The target is an OCRE domain-containing protein from Prymnesiophyceae, possibly a single domain of it: MPAERCFCAAARPPAQRCIDTIYAALVDAKEAAAVATPSETFEPSLDADGKILLELGEKGQYGLEALPDGRVLLFSPLIGPRYYDWDAENEWFYDKADGHLLVELLVRELMHITSVCVNL

The starting design is a minibinder of 71 residues: QVLAGLSERHRRLFRQMVPFFRKQVRRARSERRLRRLYRIAKYALEYLAEGDPELFAALMEEFIRRVREAQ

Here is the predicted structure of the unmutated complex.
């Protein structure tokens, strides 16, 4: 093990932690999607910049990324781009425009578009 | 039963939700986490109820019962 790799990422910004948590959940959900809808594409990945891409084939694709200013940007094939702000008191990301949480929107949208409940 | 009011697709999704939320509710260690979980569940059940307020209320009641069920 390289010595410089021993002490990484202990205090990550909230947006990066959110991305990591969502990505892990999408990877877990791929297994469930393969059982529930084996003929449908459900391919999560991280690009070189740490942005999530969820490929759904003909249904489109989701993108999520942590922004330098601490927000999370969602690209949804259903509603387009949305910005989510960190609520430090409640420790969740929310949309200032409608008050919905990033994760509650993702769960509902993914249930609709993929027929799978993602465990976020 | 209340699930008869759902399409087959929505019944499968409802049944899928129960074990996911039961596990998370049992592991939750803060009021904040429980609030987040209930917000997610509520919004998802509203989708499943397709705008029918009586169906939503029945689904919410049944969901809470199943999530809290010991056996």

The site comprises a helical stretch of the target from V103 to I113, the loops on either side, and a nearby patch from E89 to W92. The binder's first helix lies against target residues M111 to N119, while its second runs from N90 and W92 past E104 to R108 and H112. Below, every residue numbered 89 or higher is the target's, and the rest are the binder's. All structures and outcomes here come from computation, and no affinity has been measured.

Round 1 makes the swap L13Q in the first helix, where leucine packs against the target's M111, S115 and V116. The variant is predicted to bind far worse than the starting design. No reliable pose emerges, which suggests that this largely nonpolar niche depends on the particular fit of leucine.

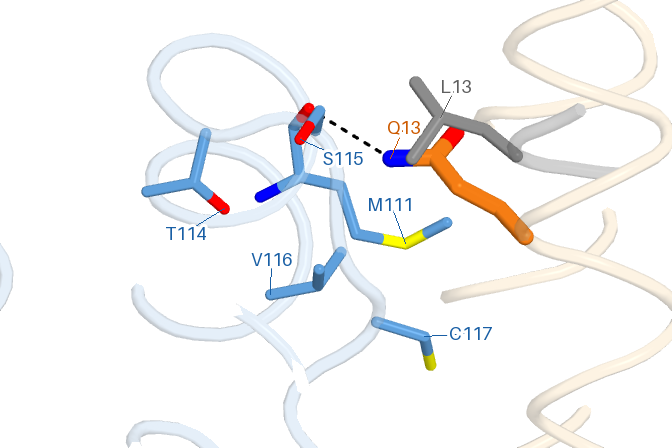
L13Q beside target M111 and T114 to C117, with the old side chain in gray, the new one in orange and target residues in blue. Dashes in these pictures mark polar contacts in a single prediction; the text follows the consensus of the predictions, so the two can differ.

Round 2 tries R35K in the second helix. The arginine hydrogen-bonds to the target's N90 and rests on W92. This swap is predicted to boost binding, and the variant becomes the working design. Lysine keeps the W92 contact without the hydrogen bond. Its slimmer, still positive side chain may sit more easily against the aromatic ring.

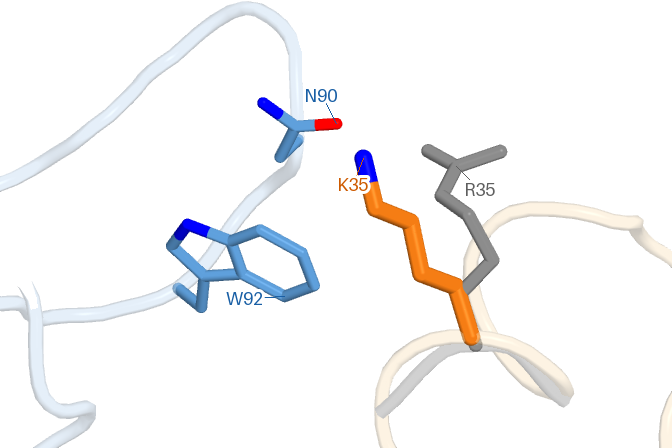
R35K with target N90 and W92.

In round 3, Y47P replaces a second-helix tyrosine that packs on the target's R108, M111 and H112 and hydrogen-bonds to H112. Predicted binding is sharply diminished. Proline touches only R108, and the pose shifts: binder A44 meets R108, while R9 loses S115 and its bond to the M111 backbone. Removing the ring and straining the helix probably both contribute.

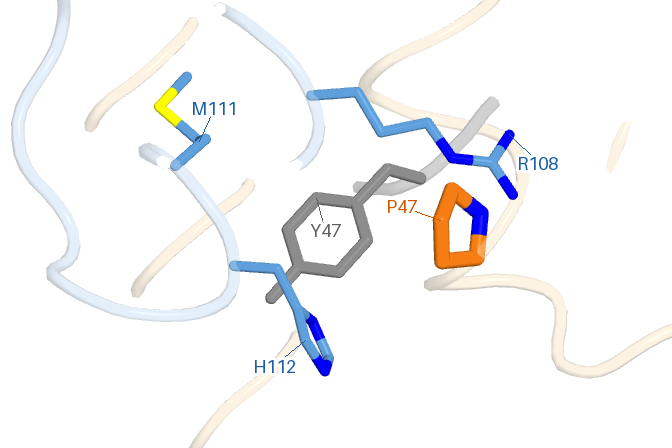
Y47P with target R108, M111 and H112.

Round 4 brings R39F. This second-helix arginine forms a salt bridge with the target's E104, hydrogen-bonds to the G99 backbone and packs on L101 and E104. Compared with the working design, the variant is predicted to bind much worse. The model cannot place it with confidence, plausibly because phenylalanine supplies neither the charge nor the hydrogen bond.

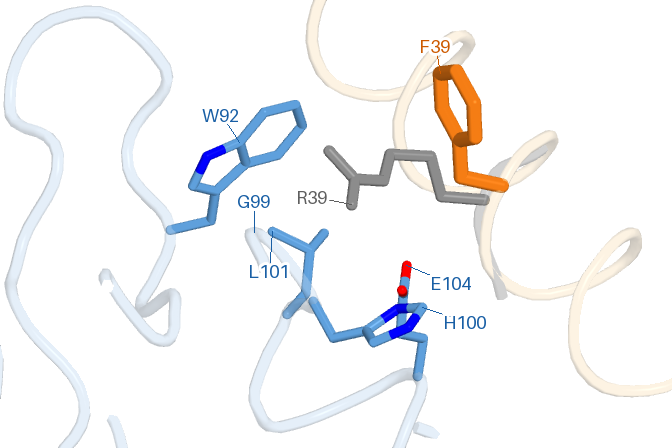
R39F laid onto the earlier design's pose, with target W92, G99, H100, L101 and E104.

Round 5 returns to the first helix with F20I, where phenylalanine lies on the target's C117 and N119. The variant is predicted to bind better, so the working design now carries both R35K and F20I. Isoleucine keeps the same partners, and binder Q16 gains a hydrogen bond to the S115 backbone. The smaller side chain may let the helix settle more snugly against this loop.

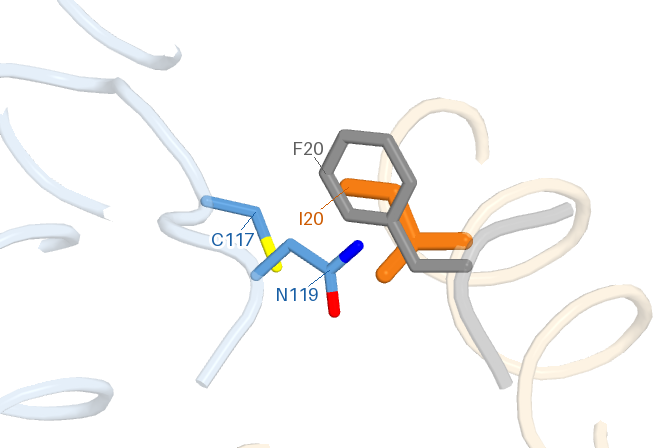
F20I with target C117 and N119.

The swap in round 6 is I40T, at a second-helix isoleucine packed against the target's V103, E104 and V107. It is predicted to diminish binding greatly. Threonine only grazes V103, V107 and V118 to L120, and the first helix loses its L13–V116 packing and its Q16–C117 and Q24–N119 hydrogen bonds. A smaller, polar residue likely leaves this hydrophobic patch underfilled, loosening the interface more widely.

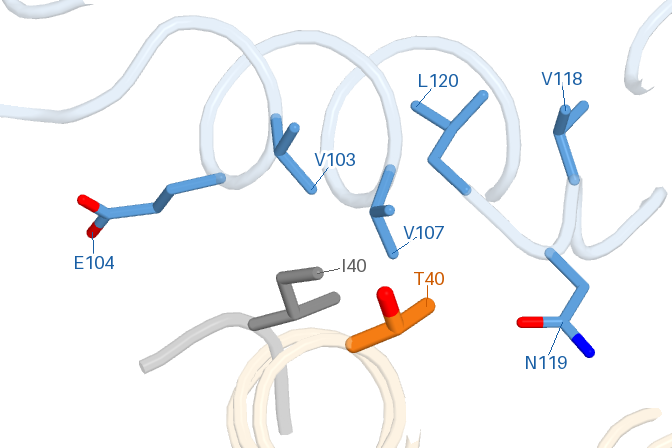
I40T with target V103, E104, V107, V118, N119 and L120.

Round 7 tests Y43W. This second-helix tyrosine packs on the target's H100, E104, L105 and R108, and its backbone hydrogen-bonds to R108. Predicted binding is about the same, and the working design keeps tyrosine. Tryptophan reproduces all these contacts, so the surface appears to accept a different ring without rewarding it.

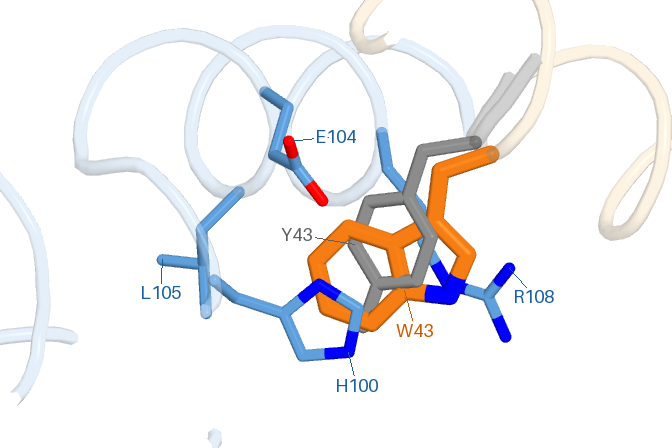
Y43W with target H100, E104, L105 and R108.

Round 8 makes L48V in the second helix. The leucine touched the target's M111 in the starting design but has no persistent target contact in the working design. The variant is predicted to bind far worse. Valine makes no lasting contact either, and binder K35 loses its packing on W92. Local contacts do not explain so large an effect, though valine, being shorter and less suited to helices, may disturb the binder's own fold.

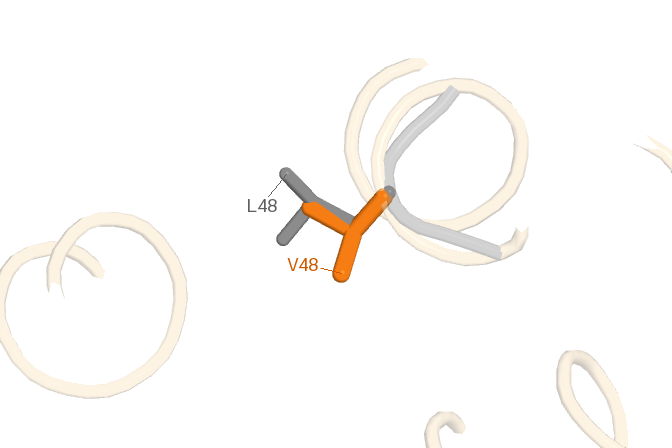
L48V, with the old binder laid onto the new pose and no target residue close enough to draw.

In round 9, L37Y alters another second-helix leucine with no lasting target contact. The swap is predicted to leave binding essentially unchanged and is not kept. Tyrosine merely brushes the target's L120, probably too lightly to matter.

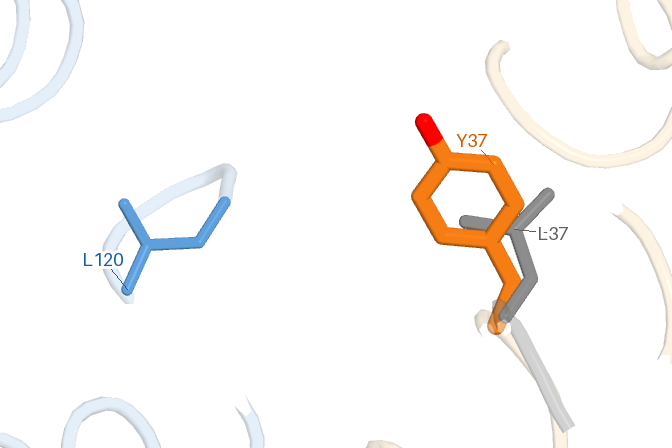
L37Y with target L120.

Round 10 tries R32A, early in the second helix. The arginine hydrogen-bonds to the target's E89 backbone, packs on N90 and E91, and forms a salt bridge with E91. The variant is predicted to bind about as well as the working design, which stays as it is. Alanine only skims N90, and binder R36 loses contact with W92. Polar contacts at the edge of a site may be worth little because water competes for the same groups.

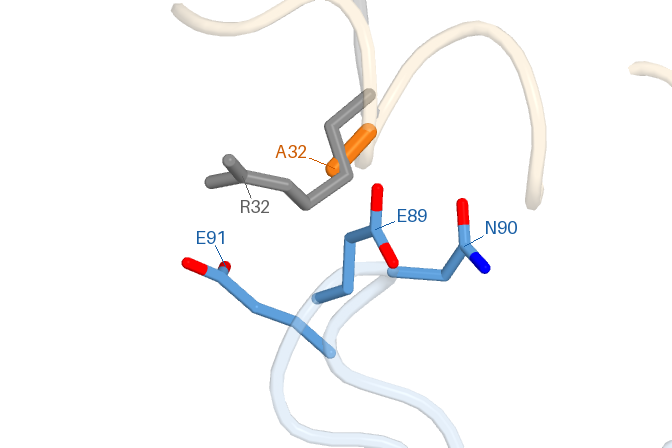
R32A with target E89, N90 and E91.

Round 11 makes Y43F, changing the tyrosine that covers the target's H100, E104, L105 and R108. Predicted binding holds steady, and the swap is set aside. Phenylalanine retains the packing and the backbone hydrogen bond to R108. Together with Y43W, this suggests that an aromatic face suffices and the hydroxyl is dispensable.

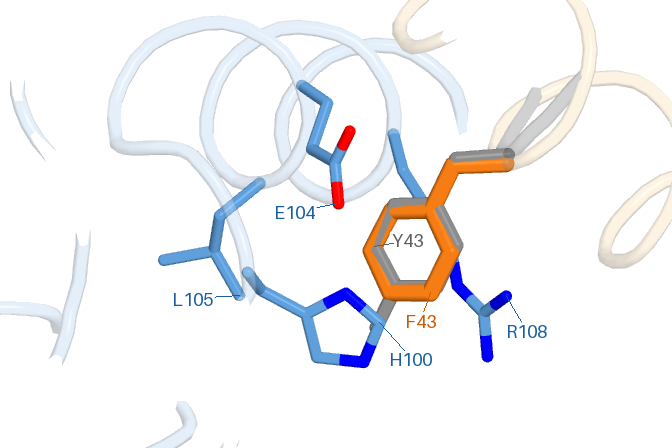
Y43F with target H100, E104, L105 and R108.

Round 12 moves to the third helix with R66L, at an arginine that has no sustained contact with the target. No appreciable change in binding is predicted, so arginine stays. Leucine does not engage the target either, as one would expect away from the interface.

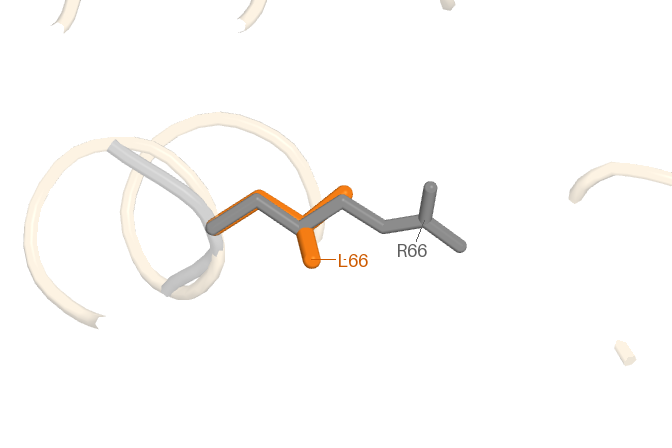
R66L, with no target residue close enough to draw.

In round 13, L13V revisits the leucine lying against the target's M111, S115 and V116. The swap is predicted to diminish binding severely, and no dependable pose is found. Valine is nonpolar, so hydrophobicity alone seems insufficient here. Its shorter side chain may fail to reach the same surfaces.

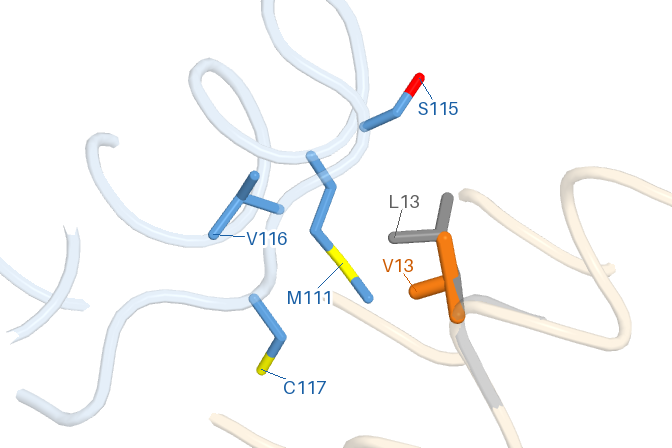
L13V laid onto the earlier design's pose, with target M111, S115, V116 and C117.

Round 14 introduces E46M in the second helix. The glutamate formed a salt bridge with the target's R108 in the starting design but now touches it only lightly. This variant is predicted to bind much worse, and its placement is uncertain. So faint a contact does not account for the loss, although a negative charge near R108 or the binder's own basic residues may matter.

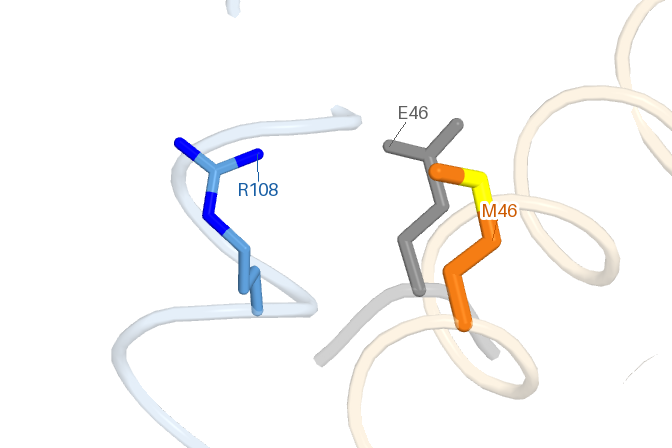
E46M with target R108.

Round 15 tests L13I, again at the leucine packed on the target's M111, S115 and V116. Binding is predicted to be greatly diminished, with no trustworthy pose. Isoleucine matches leucine in size and hydrophobicity but branches closer to the backbone. Taken with glutamine and valine, it points to a need for leucine's specific shape.

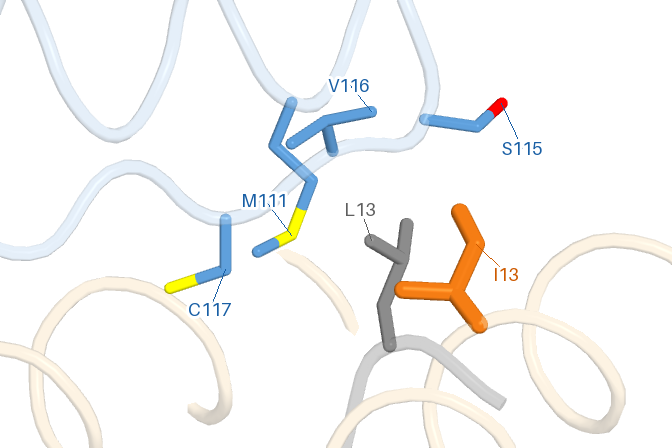
L13I with target M111, S115, V116 and C117.

Round 16 makes Y47F. In the working design, this tyrosine packs on the target's R108 and H112 and hydrogen-bonds to H112. The variant is predicted to bind about equally well and is not adopted. Phenylalanine gives up the hydrogen bond but packs on R108, M111 and H112. Set beside Y47P, this suggests that a ring on an intact helix matters more than the hydroxyl.

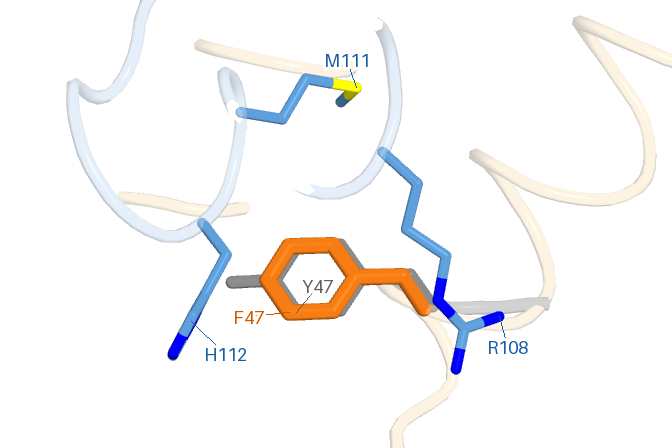
Y47F with target R108, M111 and H112.

The best design overall carries R35K and F20I, has a confidently modelled interface, and is predicted to bind far better than the start: QVLAGLSERHRRLFRQMVPIFRKQVRRARSERRLKRLYRIAKYALEYLAEGDPELFAALMEEFIRRVREAQ

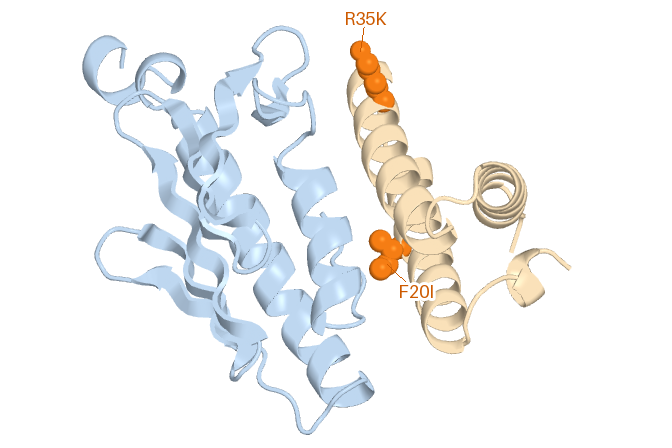
The final complex, with the target in pale blue, the binder in pale orange, and the changed side chains I20 and K35 as orange spheres.

Against this target, the predictions favor a binder with leucine at 13 against M111 and V116, isoleucine at 40 against V103 and V107, and arginine at 39 paired with E104. Aromatic rings suit positions 43 and 47, on either side of the target's R108, and neither needs a hydroxyl. Isoleucine is preferred to phenylalanine at 20, beside C117 and N119, and lysine to arginine at 35, beside W92. Binder R9, Q16 and Q24 add modelled hydrogen bonds along the target from M111 to N119, though their importance is untested. Positions 32, 37 and 66 tolerate the swaps tried.

The predictions argue against even conservative replacements at 13, a small polar residue at 40, an uncharged ring at 39 and proline at 47. They also favor keeping E46 and L48, where swaps prove costly although these residues have little or no direct contact with the target.